# A helical minibinder against a bacterial Tyr recombinase domain-containing protein

Target sequence: MILRDAIDHYVAWRRAHGARFFTSANTLYQFCKSVPEHRRCDAVTESEVRRFLAGTGPLTRWRANKYAALAGFYRYAISRGYAALSPLPSADEEPRDPQSAPSYIYSREELERLFGAIDISRKRAIRLDADTFRTLLLILYGAGLRTSEALHLSMSDVDFADAVLTVRDTKFYKSRLVPVAPQLAGALSAYAERRSDRPLPQGMASAFLANRDGTQVRKHNVDHALKRLLETTGIDRKDDGRRAPCLHAFRLRRGNQRESAASIRMRMPADWNAGRA

Starting binder: MDEELEFLMEAFEDFQEAVEQAVQAIQNNPDLTPEEKEEMFEELEDDAEDIIYDFEEYADEIIRERQ

The predicted pose of the binder on its target:
Amino acid sequence: MILRDAIDHYVAWRRAHGARFFTSANTLYQFCKSVPEHRRCDAVTESEVRRFLAGTGPLTRWRANKYAALAGFYRYAISRGYAALSPLPSADEEPRDPQSAPSYIYSREELERLFGAIDISRKRAIRLDADTFRTLLLILYGAGLRTSEALHLSMSDVDFADAVLTVRDTKFYKSRLVPVAPQLAGALSAYAERRSDRPLPQGMASAFLANRDGTQVRKHNVDHALKRLLETTGIDRKDDGRRAPCLHAFRLRRGNQRESAASIRMRMPADWNAGRA
Amino acid sequence: MDEELEFLMEAFEDFQEAVEQAVQAIQNNPDLTPEEKEEMFEELEDDAEDIIYDFEEYADEIIRERQ
């Protein structure tokens, strides 16, 4: 079977069985373009795979995503008899750091150390500044929200007079009211004044926790910031990096659900050194 | 193939090329220390992951609208 036809069968099968497959499918078609047009699926070489993976340079997570897409495809291809063996390098078969550790509860002393180190850990931060990160952590631990719920709060969702958060459940389109203690309400009110100095691209529907450009803070930036904070304080979870904060649960942008491809390209890293990147 | 999904796939290909170009620009910059390059690569990966999630959300939205 020609590689392209095998990929087409796999993509059709995965779309029938999975929601998040778009970028993996695109990666497989890019791989197909990197080899001879009529390459048979069972004739792909390890050298061809290594060359495709090497195009990622030093971006280890980018490489791992490409490897995972190919690995999923070749498991399918072998099960269907399109190939006898996977051409993937064995060195990249090491397990990813899955989120498998039990829930971790920080002591009062650990929380004090974490909050005390935020300014140092975020000194060079471009995306998620210390003030916004501190406010996020206050919401998570003081109001008991999930990270995704906190990141989706809009300016209008925070009622300082009644000390109440309107929290949206993205899976069921339901809202709940979460009361906050007066001390937390005061901290949120102080942050809201500083937040108002940043752009409000959707007015009062704009993100409460925002980047300097007024856009919503992304969950992976939070995960990265927390990792740096834990490294700065020396507070380790039970596994030395084995439990990544894989909250790939759920950056939903409720106010703007359709961004054009042109808008996505405008945020590309090509202007990284221009300070927006 | 859905015409809207095909357009999105082409945009994702352009994005992948931009990431590769950004990698080369960082690697070839003589004014950056190795430590500065490492920080810029990490931030590039974080931004790329954001953009990947955006593409997945758009693709999911297109699929949901067809159902």

All structures and binding outcomes described here come from computation rather than measurement.

## The second helix and target Arg20

The first trial puts aspartate in place of Glu56, a residue on the binder's second helix that hydrogen-bonds to the backbone of target Phe22 and Thr23 and to the Thr23 side chain. The modelled interface improves, and this design becomes the reference, against which swaps are judged until another surpasses it. Asp56 keeps those bonds, and as the binder settles, both it and Tyr53 meet target Arg20. The shorter side chain probably holds its carboxylate against the start of the target helix with less freedom to give up.

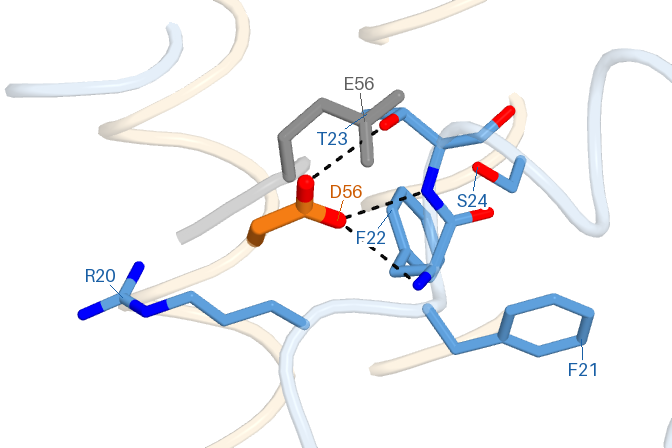
Aspartate in place of Glu56 beside target Arg20, Phe22 and Thr23, with the old side chain gray, the new one orange and target residues blue, as in all close-ups. The close-ups each come from a single predicted structure, whose polar contacts are dashed; the text counts only contacts that most of the models share.

Next come tyrosine in place of Glu49, which forms a salt bridge with target Arg61, and phenylalanine in place of Asp60, which touches target Ala19 and bonds to the Arg20 backbone. The modelled interface deteriorates. No reliable placement emerges for this binder, so neither swap can be singled out.

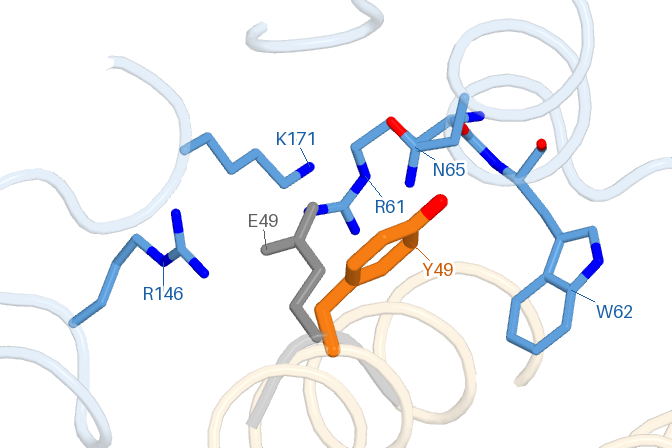
Tyrosine in place of Glu49, overlaid on the reference pose near target Arg61, Trp62 and Asn65.

Aspartate is then tried in place of Tyr53, which lies against target Arg20 and hydrogen-bonds to it. Here the modelled interface deteriorates. Asp53 only grazes the arginine, and binder Asp60 loses its bond to that residue's backbone. A complementary charge apparently cannot replace the ring's reach in this arrangement.

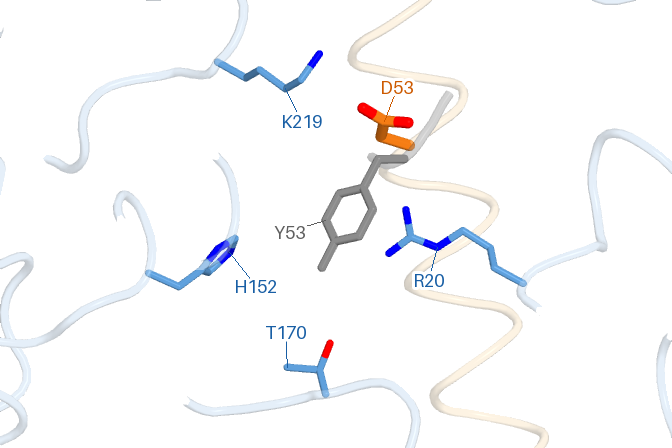
Aspartate in place of Tyr53, near target Arg20 and His152.

## Side chains along both helices

One trial combines tryptophan in place of Val19, a first-helix residue resting on target Trp62, with alanine in place of Glu61, which has no lasting target contact. The modelled interface deteriorates sharply, and the binder's position becomes uncertain. Crowding at Trp62 by the bulky new ring is plausible, though that swap is not tested alone.

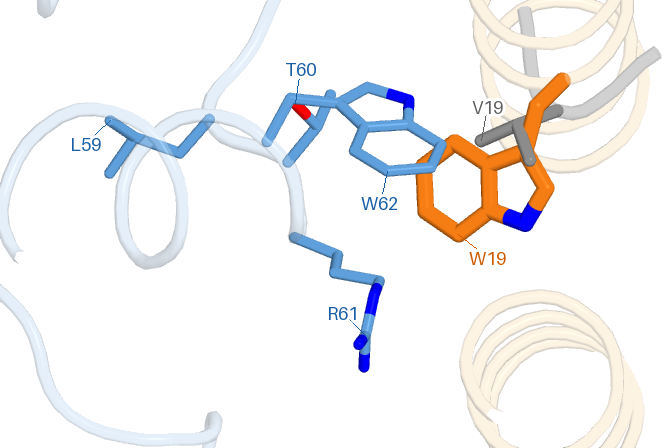
Tryptophan in place of Val19, near target Leu59 and Trp62.

Arginine goes in place of Glu43, a second-helix residue without a persistent partner on the target. The modelled interface holds level, and the reference stays. Arg43 meets target Phe115, but in a different docking arrangement that brings no predicted advantage.

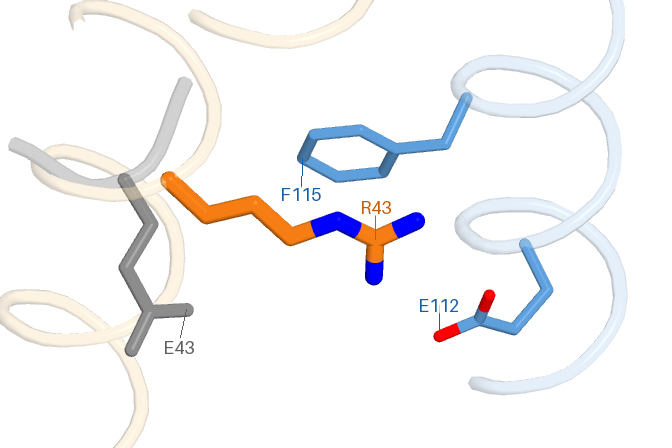
Arginine in place of Glu43 near target Glu112 and Phe115, with the reference overlaid on the new pose.

With valine in place of Tyr53, the ring that engages target Arg20 is again removed. The result is a modelled interface that deteriorates. Val53 makes no stable contact, and binder Asp56 loses touch with Arg20, although Asp60 gains a salt bridge to it. As with aspartate, a short side chain seems unable to do the tyrosine's work in this reference.

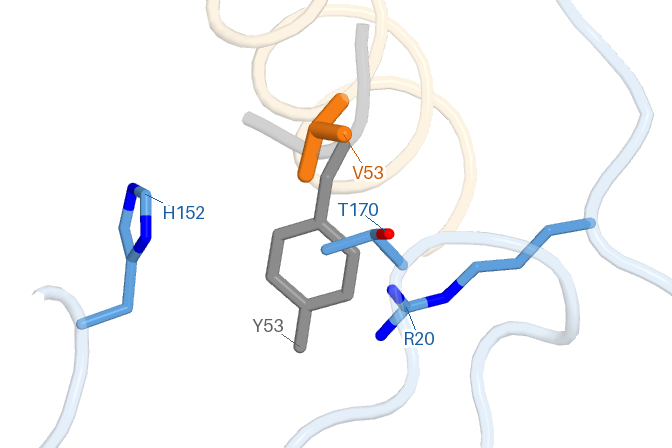
Valine in place of Tyr53, near target Arg20 and His152.

On the first helix, tryptophan is put in place of Glu13, the salt-bridge partner of target Lys33. Little changes in the modelled interface, and the swap is not kept. Trp13 merely brushes target Asn26 and Lys33, suggesting that the salt bridge is dispensable.

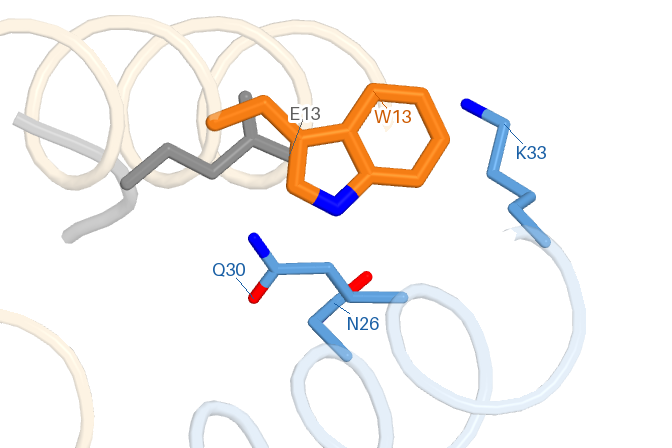
Tryptophan in place of Glu13, near target Asn26, Gln30 and Lys33.

The following trial has methionine in place of Asp47, which lacks a regular contact, and leucine in place of Asp60, the neighbour of target Ala19 and Arg20. The modelled interface is about as good as before, leaving the reference unchanged. The binder docks differently, with Met47 against target Phe115, Ile118 and Asp119, and Leu60 against Arg20. These new contacts may simply offset what the rearrangement costs.

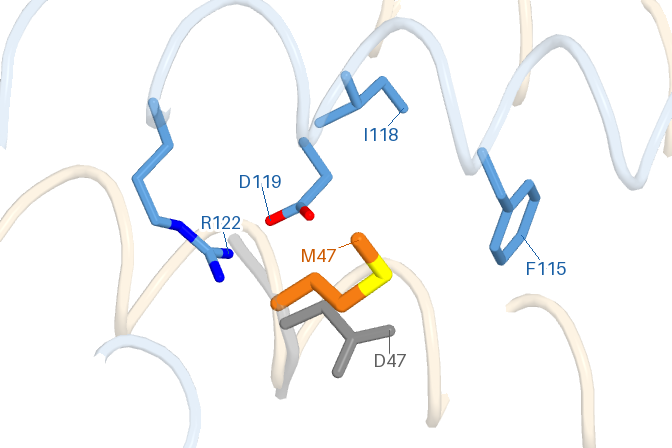
Methionine in place of Asp47 near target Phe115, Ile118 and Asp119, with the reference overlaid on the new pose.

## Around target Leu59 and Trp62

Two first-helix swaps come together: methionine in place of Leu5, which just reaches target Phe22, and glycine in place of Val23, which sits against target Pro58 and Leu59. The modelled interface improves, and both enter the reference. Met5 contacts Phe22 more fully, while Gly23 largely lets go of the loop. Binder Glu13 now bonds to target Gln30 and binder Glu20 reaches target Gly55, though some other contacts lapse. Methionine's length or the room left by glycine could be responsible.

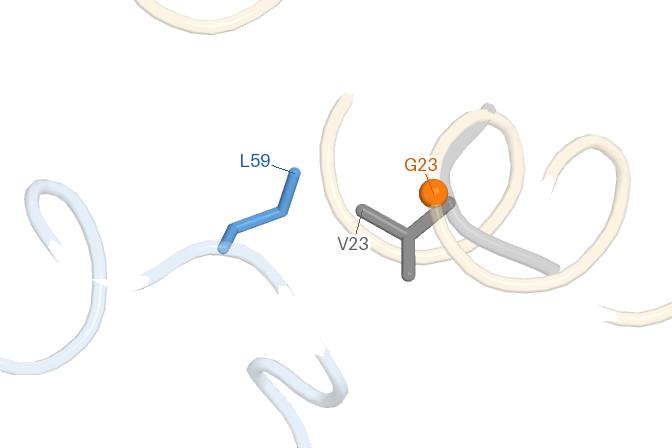
Glycine in place of Val23 near target Leu59, with the previous reference overlaid on the new pose.

Methionine is next put in place of Ile52, which touches target Thr23 and Trp62 from the second helix. This improves the modelled interface and gives a new reference. Met52 keeps the same partners, and binder Glu42 gains a salt bridge to target Arg61. An unbranched, flexible chain probably fits between the threonine and tryptophan more easily.

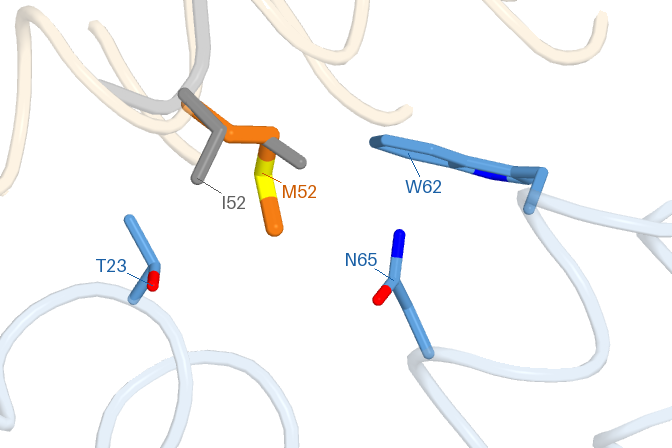
Methionine in place of Ile52, near target Thr23, Trp62 and Asn65.

Glutamine in place of Glu38, which has no sustained contact, is paired with aspartate in place of Tyr53, by now only lightly touching target Arg20. The modelled interface is essentially unchanged, and neither swap is adopted. Gln38 finds no partner, and Asp53 skims Arg20. Losing the tyrosine probably matters less once its hold has loosened.

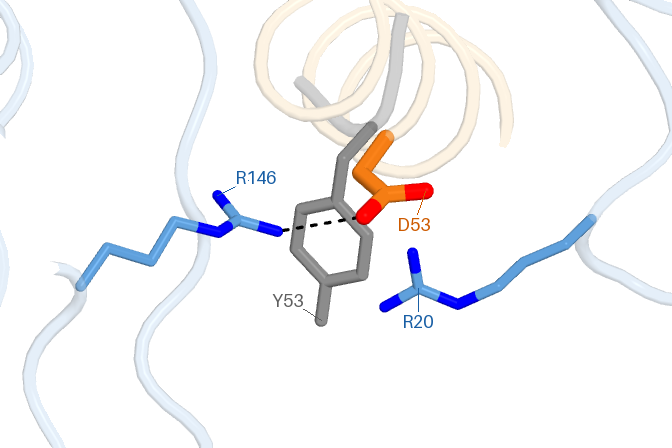
Aspartate in place of Tyr53, near target Arg20 and Arg146.

Aspartate in place of that lightly engaged Tyr53 returns, now with phenylalanine in place of Glu49, the salt-bridge partner of target Arg61. The modelled interface improves, so the reference takes both. Phe49 lies against target Arg61, Trp62 and Asn65, Asp53 has no lasting contact, and binder Glu42 loses its bonds to Arg61. An aromatic face suits the flat surfaces of arginine and tryptophan, making Phe49 the likelier contributor, though it is never tested alone. The earlier loss with tyrosine here may reflect its hydroxyl, the accompanying Phe60 or the different reference.

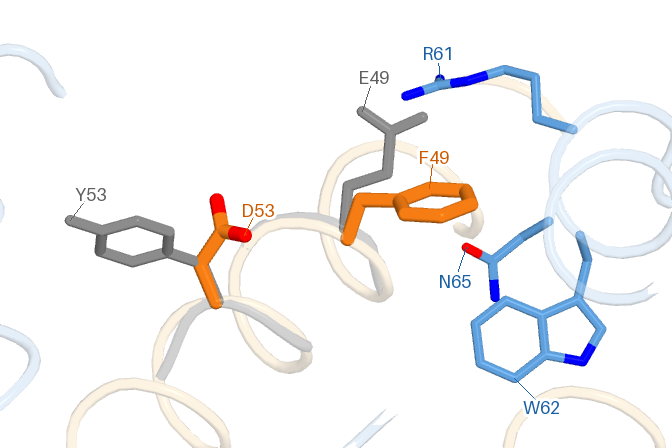
Phenylalanine in place of Glu49 and aspartate in place of Tyr53, with target Arg61, Trp62 and Asn65 and the previous reference overlaid on the new pose.

## Toward the ends of the second helix

Glutamine goes in place of Glu61, which remains without a stable target partner. No real change follows in the modelled interface, and the reference stands. Gln61 is equally unengaged, so charge here appears to matter little.

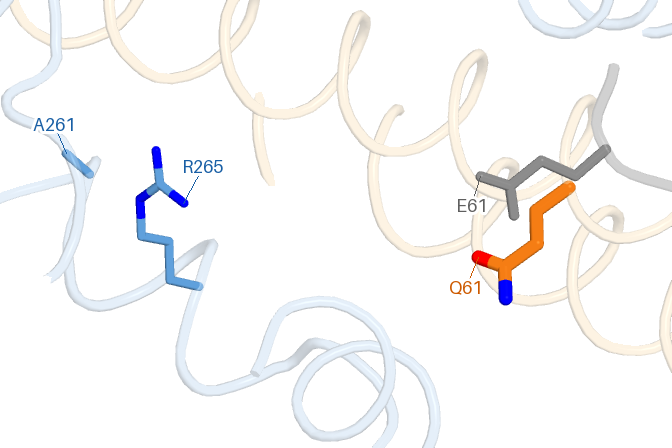
Glutamine in place of Glu61, near target Ala261 and Arg265.

Alanine in place of Asp56 removes the carboxylate bonded to target Phe22 and Thr23. The modelled interface deteriorates markedly. Ala56 has only glancing contact with target Arg20 and Thr23. A methyl group cannot accept hydrogen bonds, which points to those bonds as an anchor.

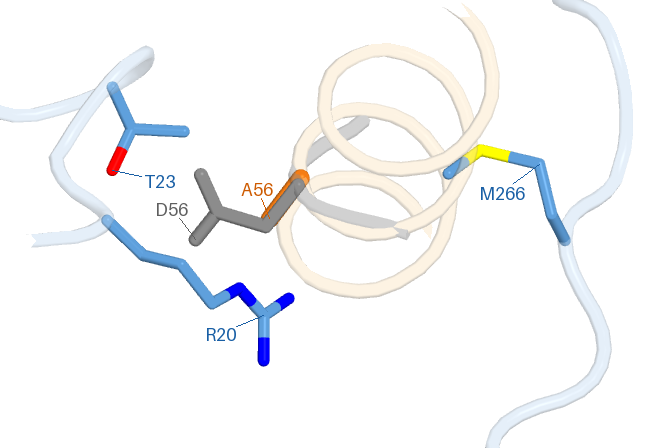
Alanine in place of Asp56 near target Arg20 and Thr23, with the reference overlaid on the new pose.

Another trial pairs tryptophan in place of Phe15, which rests on target Trp62, with tyrosine in place of the hydrogen-bonded Asp56. The modelled interface deteriorates by a wide margin. Trp15 meets target Pro269 instead of Trp62, and Tyr56 leans on Arg20 without the aspartate's bonds. Given the alanine result, losing those bonds could be enough, although Trp15 may add to the cost.

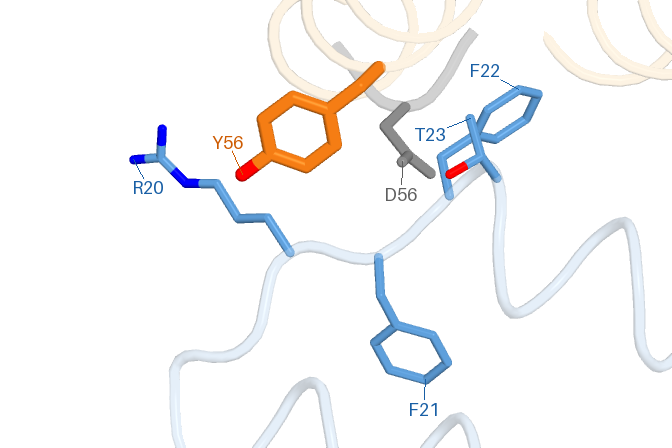
Tyrosine in place of Asp56, near target Arg20, Phe22 and Thr23.

Proline is put in place of Phe41, which covers target Pro58 and Leu59. The modelled interface comes out about even, and the swap is set aside. The binder adopts a different orientation, with Pro41 touching only Pro58. The contacts do not explain why a smaller, helix-disrupting residue is tolerated.

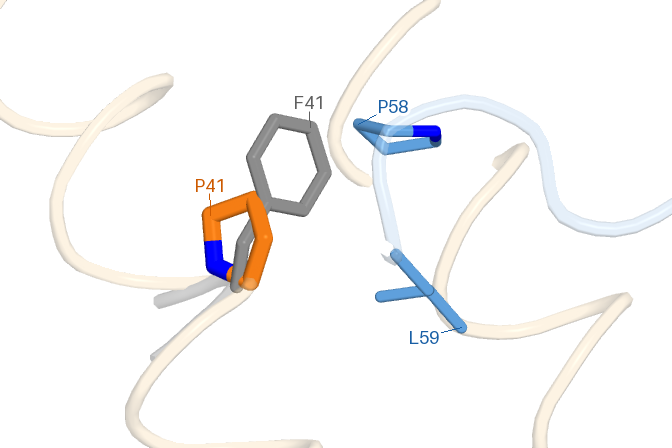
Proline in place of Phe41 near target Pro58 and Leu59, with the reference overlaid on the new pose.

## The interface as a whole

The best design carries Met5, Gly23, Phe49, Met52, Asp53 and Asp56. Its modelled interface is confidently predicted and improves greatly on the starting one.

Final binder: MDEEMEFLMEAFEDFQEAVEQAGQAIQNNPDLTPEEKEEMFEELEDDAFDIMDDFDEYADEIIRERQ

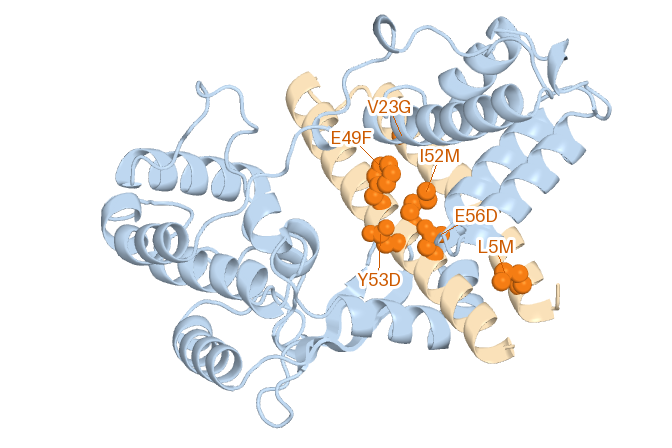
The final complex, with the target pale blue, the binder pale orange and side chains that differ from the start as orange spheres.

The predictions favor a short carboxylate at binder position 56, bonded to target Phe22 and Thr23. They also favor nonpolar cover on two aromatic residues of the target. Phe22 is surrounded by binder Met5, Leu8, Met9, Phe12, Phe55 and Ala59. Trp62 is met by binder Phe15, Val19, Ala48, a flexible Met52 and an aromatic Phe49, which also lies against target Arg61.

Acidic binder residues complete the model, though most are not tested individually. Glu45 bonds to the target backbone from Thr60 to Trp62, while Glu20, Asp46, Asp47, Asp50 and Asp60 pair with the target's lysine and arginine side chains.

The predictions argue against giving up the carboxylate at position 56, against shortening Tyr53 while it engages target Arg20 and, less certainly, against bulky rings at positions 19 and 60 or tryptophan at 15. The swaps tried at positions 13, 41, 43 and 61 offer no predicted gain.